Editing an antibody Fv against a DUF937 protein

The starting design was an antibody Fv whose VH and VL domains sat across several helices and the C-terminal end of its target, a DUF937 domain-containing protein from Acidithiobacillaceae. All structures and outcomes here came from a prediction model, not from measurement, and real binding may differ.

Target sequence, possibly one domain of the protein: MGLFDDVVSSGMAAFGADQGGFLGSAVRFLQSQPGGVSGTLQQLRDNGLGSVVDSWISNGQNQPISADQIESAIGSDRIQNIASTIGMDPQALTQGLSQALPGIIDRLTPGGEAPDAGGLDQALQSLKGLL

Starting design: VH: EVQLQQSGPELVQPGASVKISCKTSGYTFTDYWVHWVKQSHGKSLEWIGGIDPYDGDTSYKQSFKDKATLTVDKSSSTAYMELNSLTSEDSAVYYCATNELKYWGQGTLVTVSA VL: DILLTQSPAILSVSPGERVSFSCRASQSVRPYLHWFQQRINGSPRLLIEYTSSLRSGIPSRFSGSGSGTDFTLTINSVESEDIADYYCQQSELLPITFGSGTKLEIK

Folding the sequences together gives this model.
Amino acid sequence: MGLFDDVVSSGMAAFGADQGGFLGSAVRFLQSQPGGVSGTLQQLRDNGLGSVVDSWISNGQNQPISADQIESAIGSDRIQNIASTIGMDPQALTQGLSQALPGIIDRLTPGGEAPDAGGLDQALQSLKGLL
Amino acid sequence: EVQLQQSGPELVQPGASVKISCKTSGYTFTDYWVHWVKQSHGKSLEWIGGIDPYDGDTSYKQSFKDKATLTVDKSSSTAYMELNSLTSEDSAVYYCATNELKYWGQGTLVTVSA
Amino acid sequence: DILLTQSPAILSVSPGERVSFSCRASQSVRPYLHWFQQRINGSPRLLIEYTSSLRSGIPSRFSGSGSGTDFTLTINSVESEDIADYYCQQSELLPITFGSGTKLEIK
């Protein structure tokens, strides 16, 4: 799946035709992470992806993230456990996350600013109801 | 092929309740929310609410919180909407839709006799 | 709630003409503005998602543009099968809202 420009493709850039619920699975992944969205972003920052995360929050162009980068930052064991819980192949989960995370975070951060951790979790819950 | 098949038309008396079904096929039912939309004759579309079949989580437009109840049955891949305390203002076509409103049912006409 | 205002209520054009539908949001919806067609006795049909992304199977004569609060659906050369009501819909914030619609008539 190719990306469109950030304005046109925000939130849904990585998904073309129906992808078997990758967006919903990414939301469930974020909700199951310790510390939620904010904790997940911190894990990415702690693993050298701070500028990538910042690009998703800002109003500019989103930098991509690879499935390998996600696996390195989150950990193979955590990904396997969550994939098992949500009934998904671990490699499909990391690939889906690499496609969906930039758009999800961009959508959760209107105006180019991140709310606090509670606000991000509430925004994620609202996004869930829009899908 | 994704399909949403709704139950047939309803003619009901004021004060009654009605339960509309939306049977889905052609995709994994728990992957997407099921949304419900009202369209009164000659008027625009109005979102009622949605339900996540994965865990039963719901979201309602405030004006429908006391009117509509959304449920799902995972074993039959079917979503339901119950409308209570019906009045003539509830006469409308009701749609179910899924996957960000990409796929729609055929609509269910509810007529509340005056 | 985000109000979507569509204008005009009715467009009446000849076959082959270019027509544009306007949708204005009461606050920014970013790109989360979508367009639907509804023919008489039919269900809504998604044409354009995310302002300008043409859904698979929709004829290329349809296009969408705009940003923020002002959005446009365009049919480059109207055909008789395009007789329908057209609605904009936003998914920036809950509750999901629709515009009041524009009816397209062919002279």

Numbering runs sequentially along each chain. Binder residues are marked VH or VL, and unmarked residues belong to the target. Aspartates in VH CDR-H2 formed salt bridges with Lys128 and Arg28, while CDR-H1 reached Gly21 and the backbone of the target's tail. VL met Met12, Arg107 and Leu130. Each step was compared with the working design, the best so far, initially this Fv.

Step 1 made VH Glu100→Pro in CDR-H3 and VL Tyr50→Pro in CDR-L2. The glutamate had rested against Leu131 and the tyrosine against Met12. The pair was predicted to be tolerated, without gain, and was not kept. VH Pro100 only grazed the tail and VL Pro50 had no lasting contact, suggesting that neither original contact was essential.

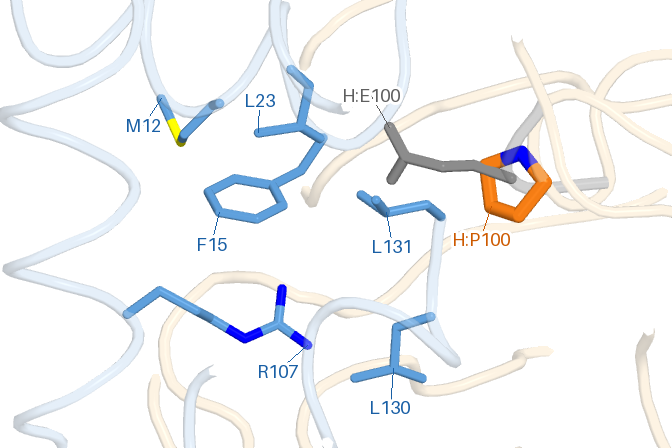
VH Glu100→Pro near Leu130 and Leu131, with the old side chain gray, the new one orange and target residues blue. Dashes in these pictures mark polar contacts in a single prediction; the text goes by what most predictions agree on, which may be fewer bonds.

Step 2 combined VH Tyr32→Glu in CDR-H1 with VH Asp55→Asn in CDR-H2. The tyrosine had lain on Gly21 and hydrogen-bonded to its backbone, and the aspartate had paired with Lys128. Predicted affinity fell sharply, and the variant was discarded. The model could not place it reliably, perhaps because both a flat packing surface and a complementary charge were gone.

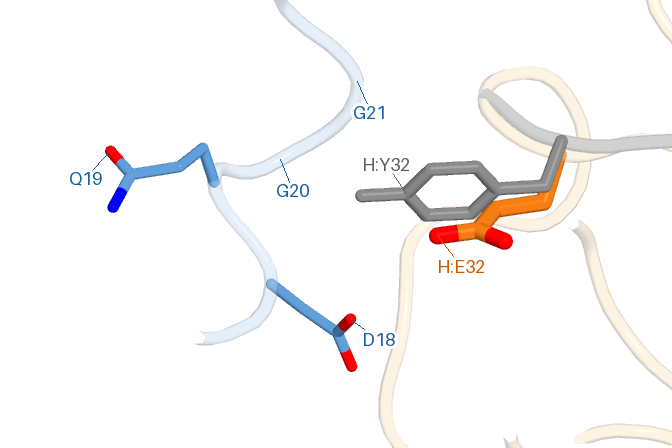
VH Tyr32→Glu, overlaid on the earlier pose, beside Asp18 to Gly21.

Step 3 introduced VH Lys102→Trp in CDR-H3, with VL Leu94→His and Ile96→Phe in CDR-L3. The lysine had brushed Asp18, VL Leu94 had packed against Ser126, Gly129 and Leu130, and VL Ile96 against Leu130. This was a far poorer predicted binder and was dropped. Its position was uncertain; rigid rings may have fitted around Leu130 less well than aliphatic chains.

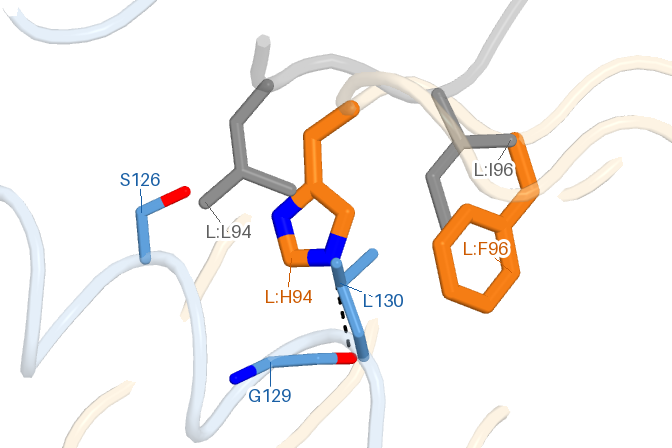
VL Leu94→His and Ile96→Phe with Ser126, Gly129 and Leu130.

In step 4, VH Tyr54→Pro replaced a CDR-H2 ring lying against Arg28, VH Asp55→Asn altered a partner of Lys128, and VL Leu94→Lys changed the cover over Leu130. The variant scored far below the working design and was set aside. No dependable arrangement emerged. A distorted loop, a missing salt bridge or a charge on a nonpolar patch could each have been responsible.

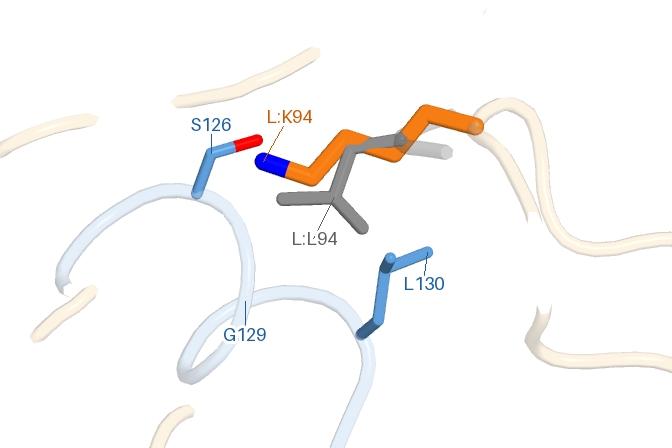
VL Leu94→Lys beside Ser126, Gly129 and Leu130.

Step 5 paired VH Asp52→Leu in CDR-H2 with VL Tyr50→Trp. The aspartate had bridged Arg28 and Lys128, and the tyrosine had touched Met12. By the model, the result was much less likely to bind, and it was abandoned. Its contacts could not be trusted, but leucine cannot form either salt bridge, a plausible cost.

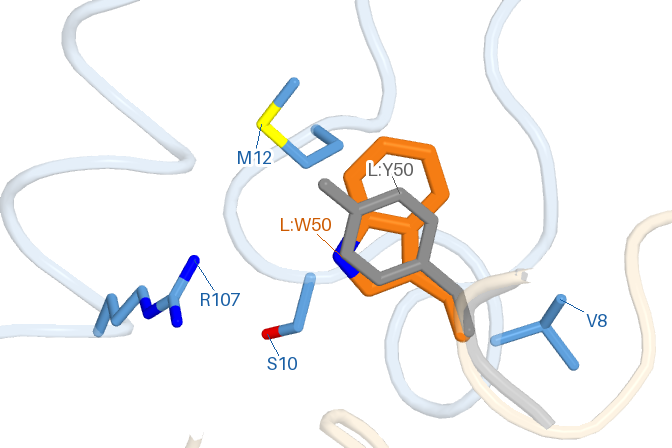
VL Tyr50→Trp, overlaid on the earlier pose, near Val8, Met12 and Arg107.

Step 6 made VH Tyr54→Leu at the Arg28 contact, plus VL Ser52→Leu and Ser53→Leu at CDR-L2 positions with no regular target partner. Predicted affinity was essentially unchanged, so the working design stood. VH Leu54 still lay against Arg28, suggesting that a ring was not required. VL Leu52 reached Phe4 and VL Leu53 reached Val7, yet the added contacts brought no net benefit.

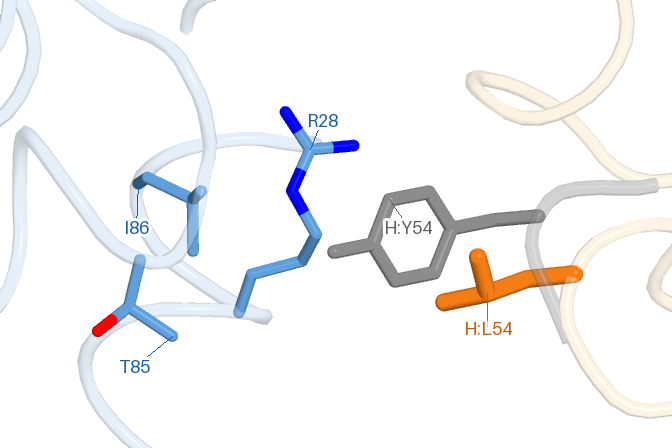
VH Tyr54→Leu with Arg28, Thr85 and Ile86.

Step 7 tried VH Tyr54→Arg, again opposite Arg28, and VH Tyr103→Val, where the CDR-H3 tyrosine had skimmed Asp18. The edits were predicted to be severely damaging and were rejected. The model settled on no clear complex, possibly because the new arginine repelled Arg28.

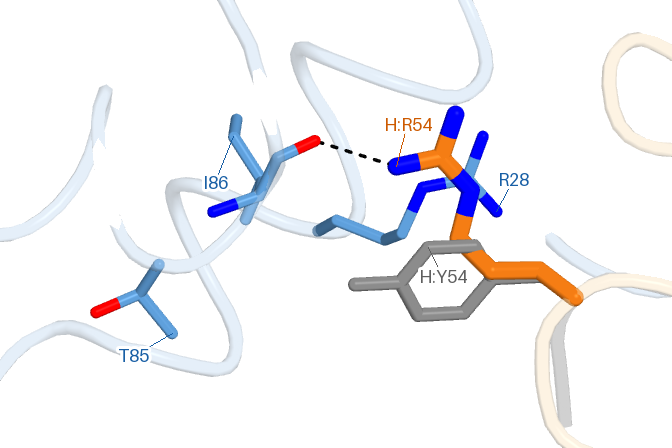
VH Tyr54→Arg facing Arg28, Thr85 and Ile86.

Step 8 brought together VH Asp31→Ser in CDR-H1, VH Tyr54→Asp, and VL Tyr32→Phe in CDR-L1. The old residues had packed against Gly21, Arg28 and Arg107, respectively. The variant scored far lower and was not retained. Its placement was unresolved. Aspartate might have complemented Arg28 in charge, but it offered little of the nonpolar surface that tyrosine and leucine supplied.

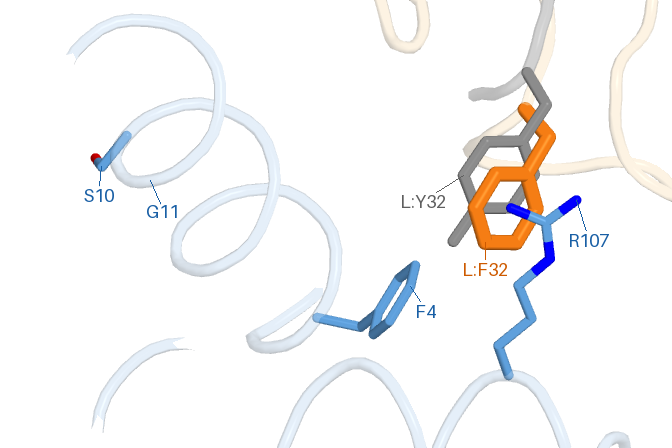
VL Tyr32→Phe near Phe4, Ser10, Gly11 and Arg107.

Step 9 changed VL alone, with Ser53→Gly, Ser91→Thr and Leu94→Phe. The first serine had no consistent contact, the second, in CDR-L3, had hydrogen-bonded to Arg107, and the leucine had covered Gly129 and Leu130. Predicted affinity dropped steeply, and the edits were discarded. No convincing fit was found, and extra bulk in CDR-L3 may have crowded the site.

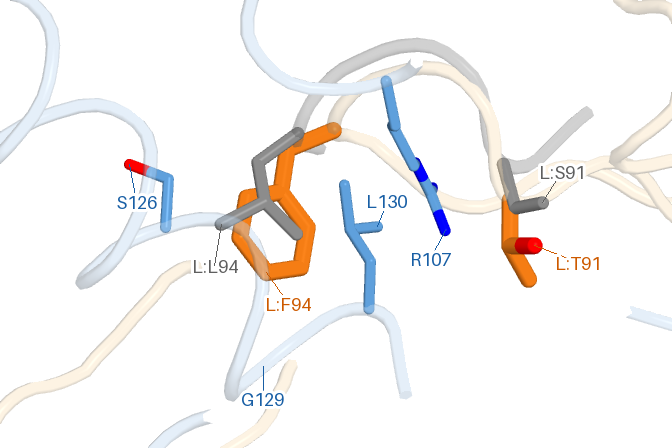
VL Leu94→Phe and Ser91→Thr with Arg107, Gly129 and Leu130.

Step 10 made VH Tyr103→Ala, VL Tyr32→His and VL Tyr50→Gly. These tyrosines had grazed Asp18, leaned on Arg107 and touched Met12, respectively. The result was a much poorer predicted binder and went no further. It could not be positioned with confidence. Shrinking three side chains at once probably removed too much packing, although VL Tyr50 had been replaceable in step 1.

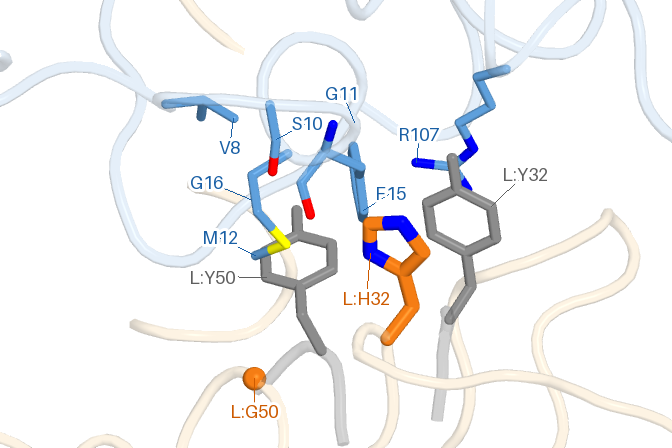
VL Tyr32→His and Tyr50→Gly near Met12, Phe15 and Arg107.

Step 11 combined VH Asn99→Asp, at a CDR-H3 position without a stable contact, with VL Tyr50→Arg and Leu94→His, which replaced partners of Met12 and Leu130. The model made binding far less likely, and the working design remained. The geometry was again doubtful. New charges may have contributed, though VL Leu94→His was shared with step 3.

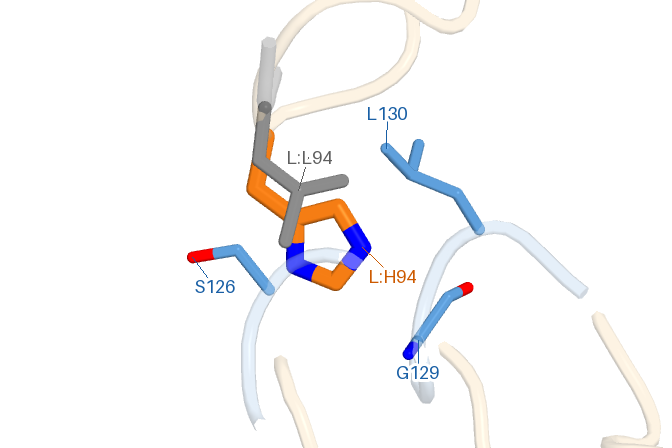
VL Leu94→His against Ser126, Gly129 and Leu130.

Step 12 introduced VH Tyr32→Val, VL Glu92→Asp and VL Ile96→Asp. The tyrosine had held Gly21, the CDR-L3 glutamate had lightly touched Arg107, Pro110 and Leu130, and the isoleucine had packed against Leu130. This set was predicted to be highly damaging and was dropped. No reliable complex appeared; burying a carboxylate against Leu130 would probably be costly, as might losing the tyrosine's hydrogen bond.

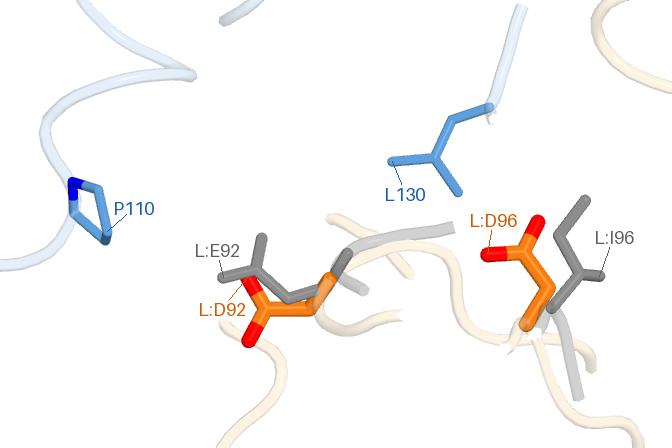
VL Glu92→Asp and Ile96→Asp, overlaid on the earlier pose, with Pro110 and Leu130.

Step 13 paired VH Trp33→Glu in CDR-H1 with VL Ser52→Phe. The tryptophan had lain over Lys128 and Gly129 and hydrogen-bonded to the Lys128 backbone, while the serine had no steady partner. The variant scored far below the working design and was rejected. Its contacts were indeterminate, but glutamate cannot donate a hydrogen bond to a backbone carbonyl as tryptophan can.

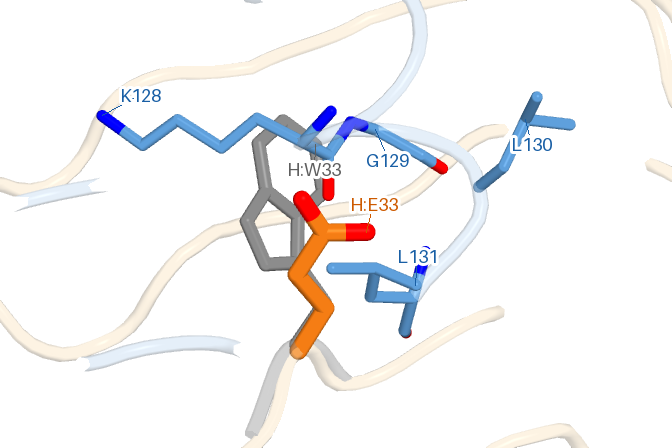
VH Trp33→Glu, overlaid on the earlier pose, beside Lys128 to Leu131.

Step 14 made VH Asn99→Lys, VL Arg30→Tyr and VL Leu93→Ile. The asparagine had no persistent contact, and the CDR-L3 leucine had just reached Leu130. The CDR-L1 arginine had hydrogen-bonded to the backbone of Asp106 and Arg107 and packed against Arg107 and Pro110. Predicted affinity fell heavily, and nothing was kept. The model found no secure placement, perhaps through loss of the arginine's bonds.

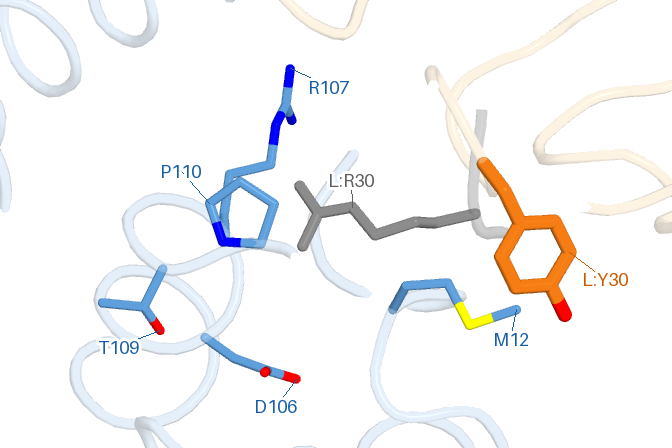
VL Arg30→Tyr near Asp106, Arg107 and Pro110.

Step 15 tried VH Tyr54→Phe at the Arg28 contact and VL Leu93→Gly at the edge of Leu130. The pair was predicted to be advantageous and became the working design. VH Phe54 still packed against Arg28, and VL Gly93 still only brushed Leu130, so the contacts did not explain the gain. A more nonpolar ring or a more flexible CDR-L3 may have helped.

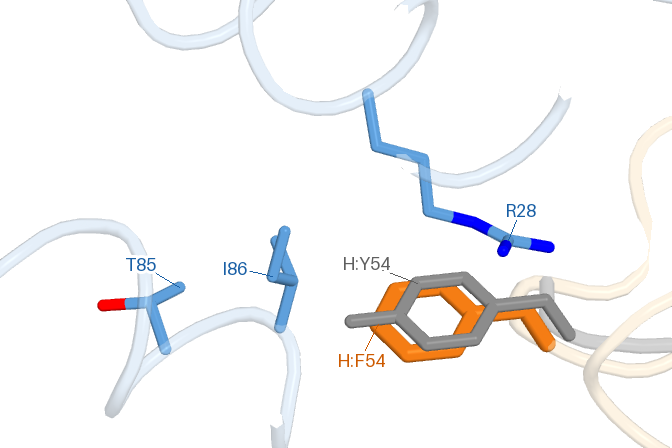
VH Tyr54→Phe with Arg28, Thr85 and Ile86.

Step 16 added VH Trp33→Asn, VH Ser59→Arg and VL Tyr32→Trp. The tryptophan had engaged Lys128 and Gly129, the CDR-H2 serine had no regular partner, and the tyrosine had rested on Arg107. Predicted affinity rose, and all three edits were carried forward. VH Asn33 hydrogen-bonded to the backbone of both Lys128 and Leu131, VH Arg59 bonded to Gln125, and VL Trp32 spanned Met12, Phe15 and Arg107. Elsewhere, VH Tyr32 and Lys102 gained hydrogen bonds to Asp18 and Phe15, while VH Thr30 and Asp57 lost theirs to Arg28 and Gln125. A compact amide plausibly suited the tail's exposed backbone, and a broader ring the nonpolar helix face, but no edit could be credited alone.

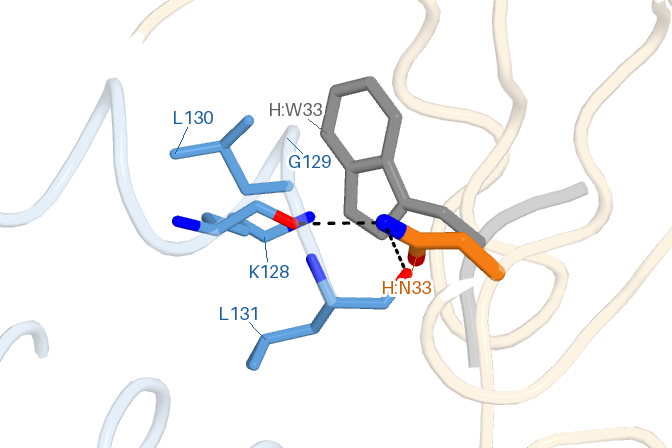
VH Trp33→Asn beside Lys128, Gly129, Leu130 and Leu131.

Step 17 made VH Asn33→Lys and VH Asp57→Val, replacing the amide bonded to the tail and an aspartate paired with Lys128. The variant was a far poorer predicted binder and was discarded. It had no well-defined position, possibly because adding a positive charge and removing a negative one disfavored the approach of Lys128.

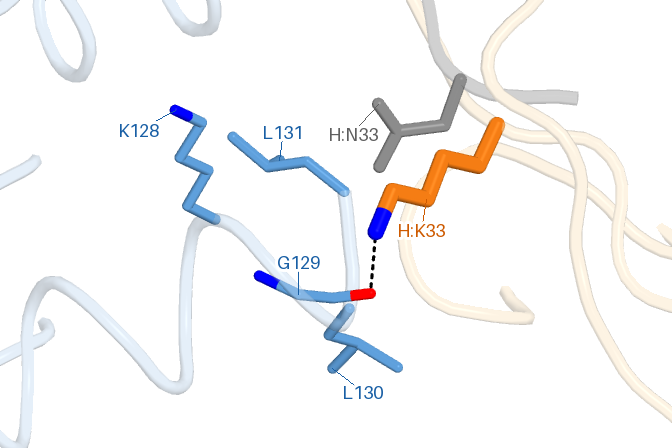
VH Asn33→Lys near Lys128 to Leu131.

The best design was therefore that of step 16, a far better predicted binder than the start, with a confidently modelled interface. It carried VH Trp33→Asn, Tyr54→Phe and Ser59→Arg, and VL Tyr32→Trp and Leu93→Gly.

Final design: VH: EVQLQQSGPELVQPGASVKISCKTSGYTFTDYNVHWVKQSHGKSLEWIGGIDPFDGDTRYKQSFKDKATLTVDKSSSTAYMELNSLTSEDSAVYYCATNELKYWGQGTLVTVSA VL: DILLTQSPAILSVSPGERVSFSCRASQSVRPWLHWFQQRINGSPRLLIEYTSSLRSGIPSRFSGSGSGTDFTLTINSVESEDIADYYCQQSEGLPITFGSGTKLEIK

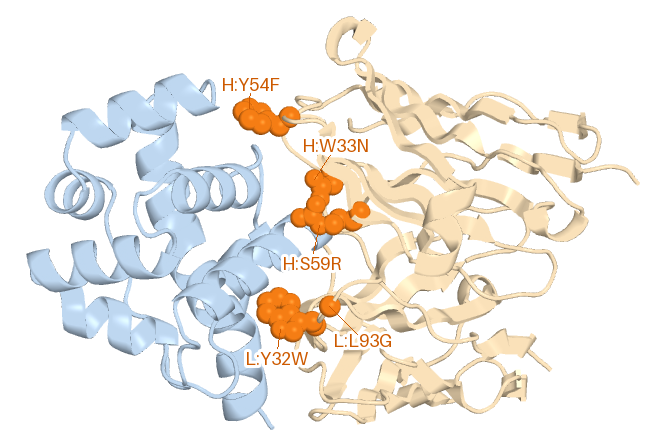
The final complex, with the target pale blue, the binder pale orange and the changed side chains as orange spheres.

The predictions favored a binder that gripped the target's tail with aspartates at VH 52, 55 and 57 around Lys128, uncharged hydrogen-bonding side chains at VH 33 and 35, and aliphatic residues at VL 94 and 96 against Leu130. The best design also had arginine at VH 59 for Gln125, phenylalanine at VH 54 against Arg28 and Ile86, tyrosine at VH 32 along the Asp18 to Gly21 loop, tryptophan at VL 32 across Met12, Phe15 and Arg107, and backbone bonds from VL 91 and 92 to Arg107. The predictions disfavored removing the aspartates, placing charges at VH 33 or 54, and putting rings or charges at VL 94 and 96. Because every edit came with others, these preferences remained inferences from combinations.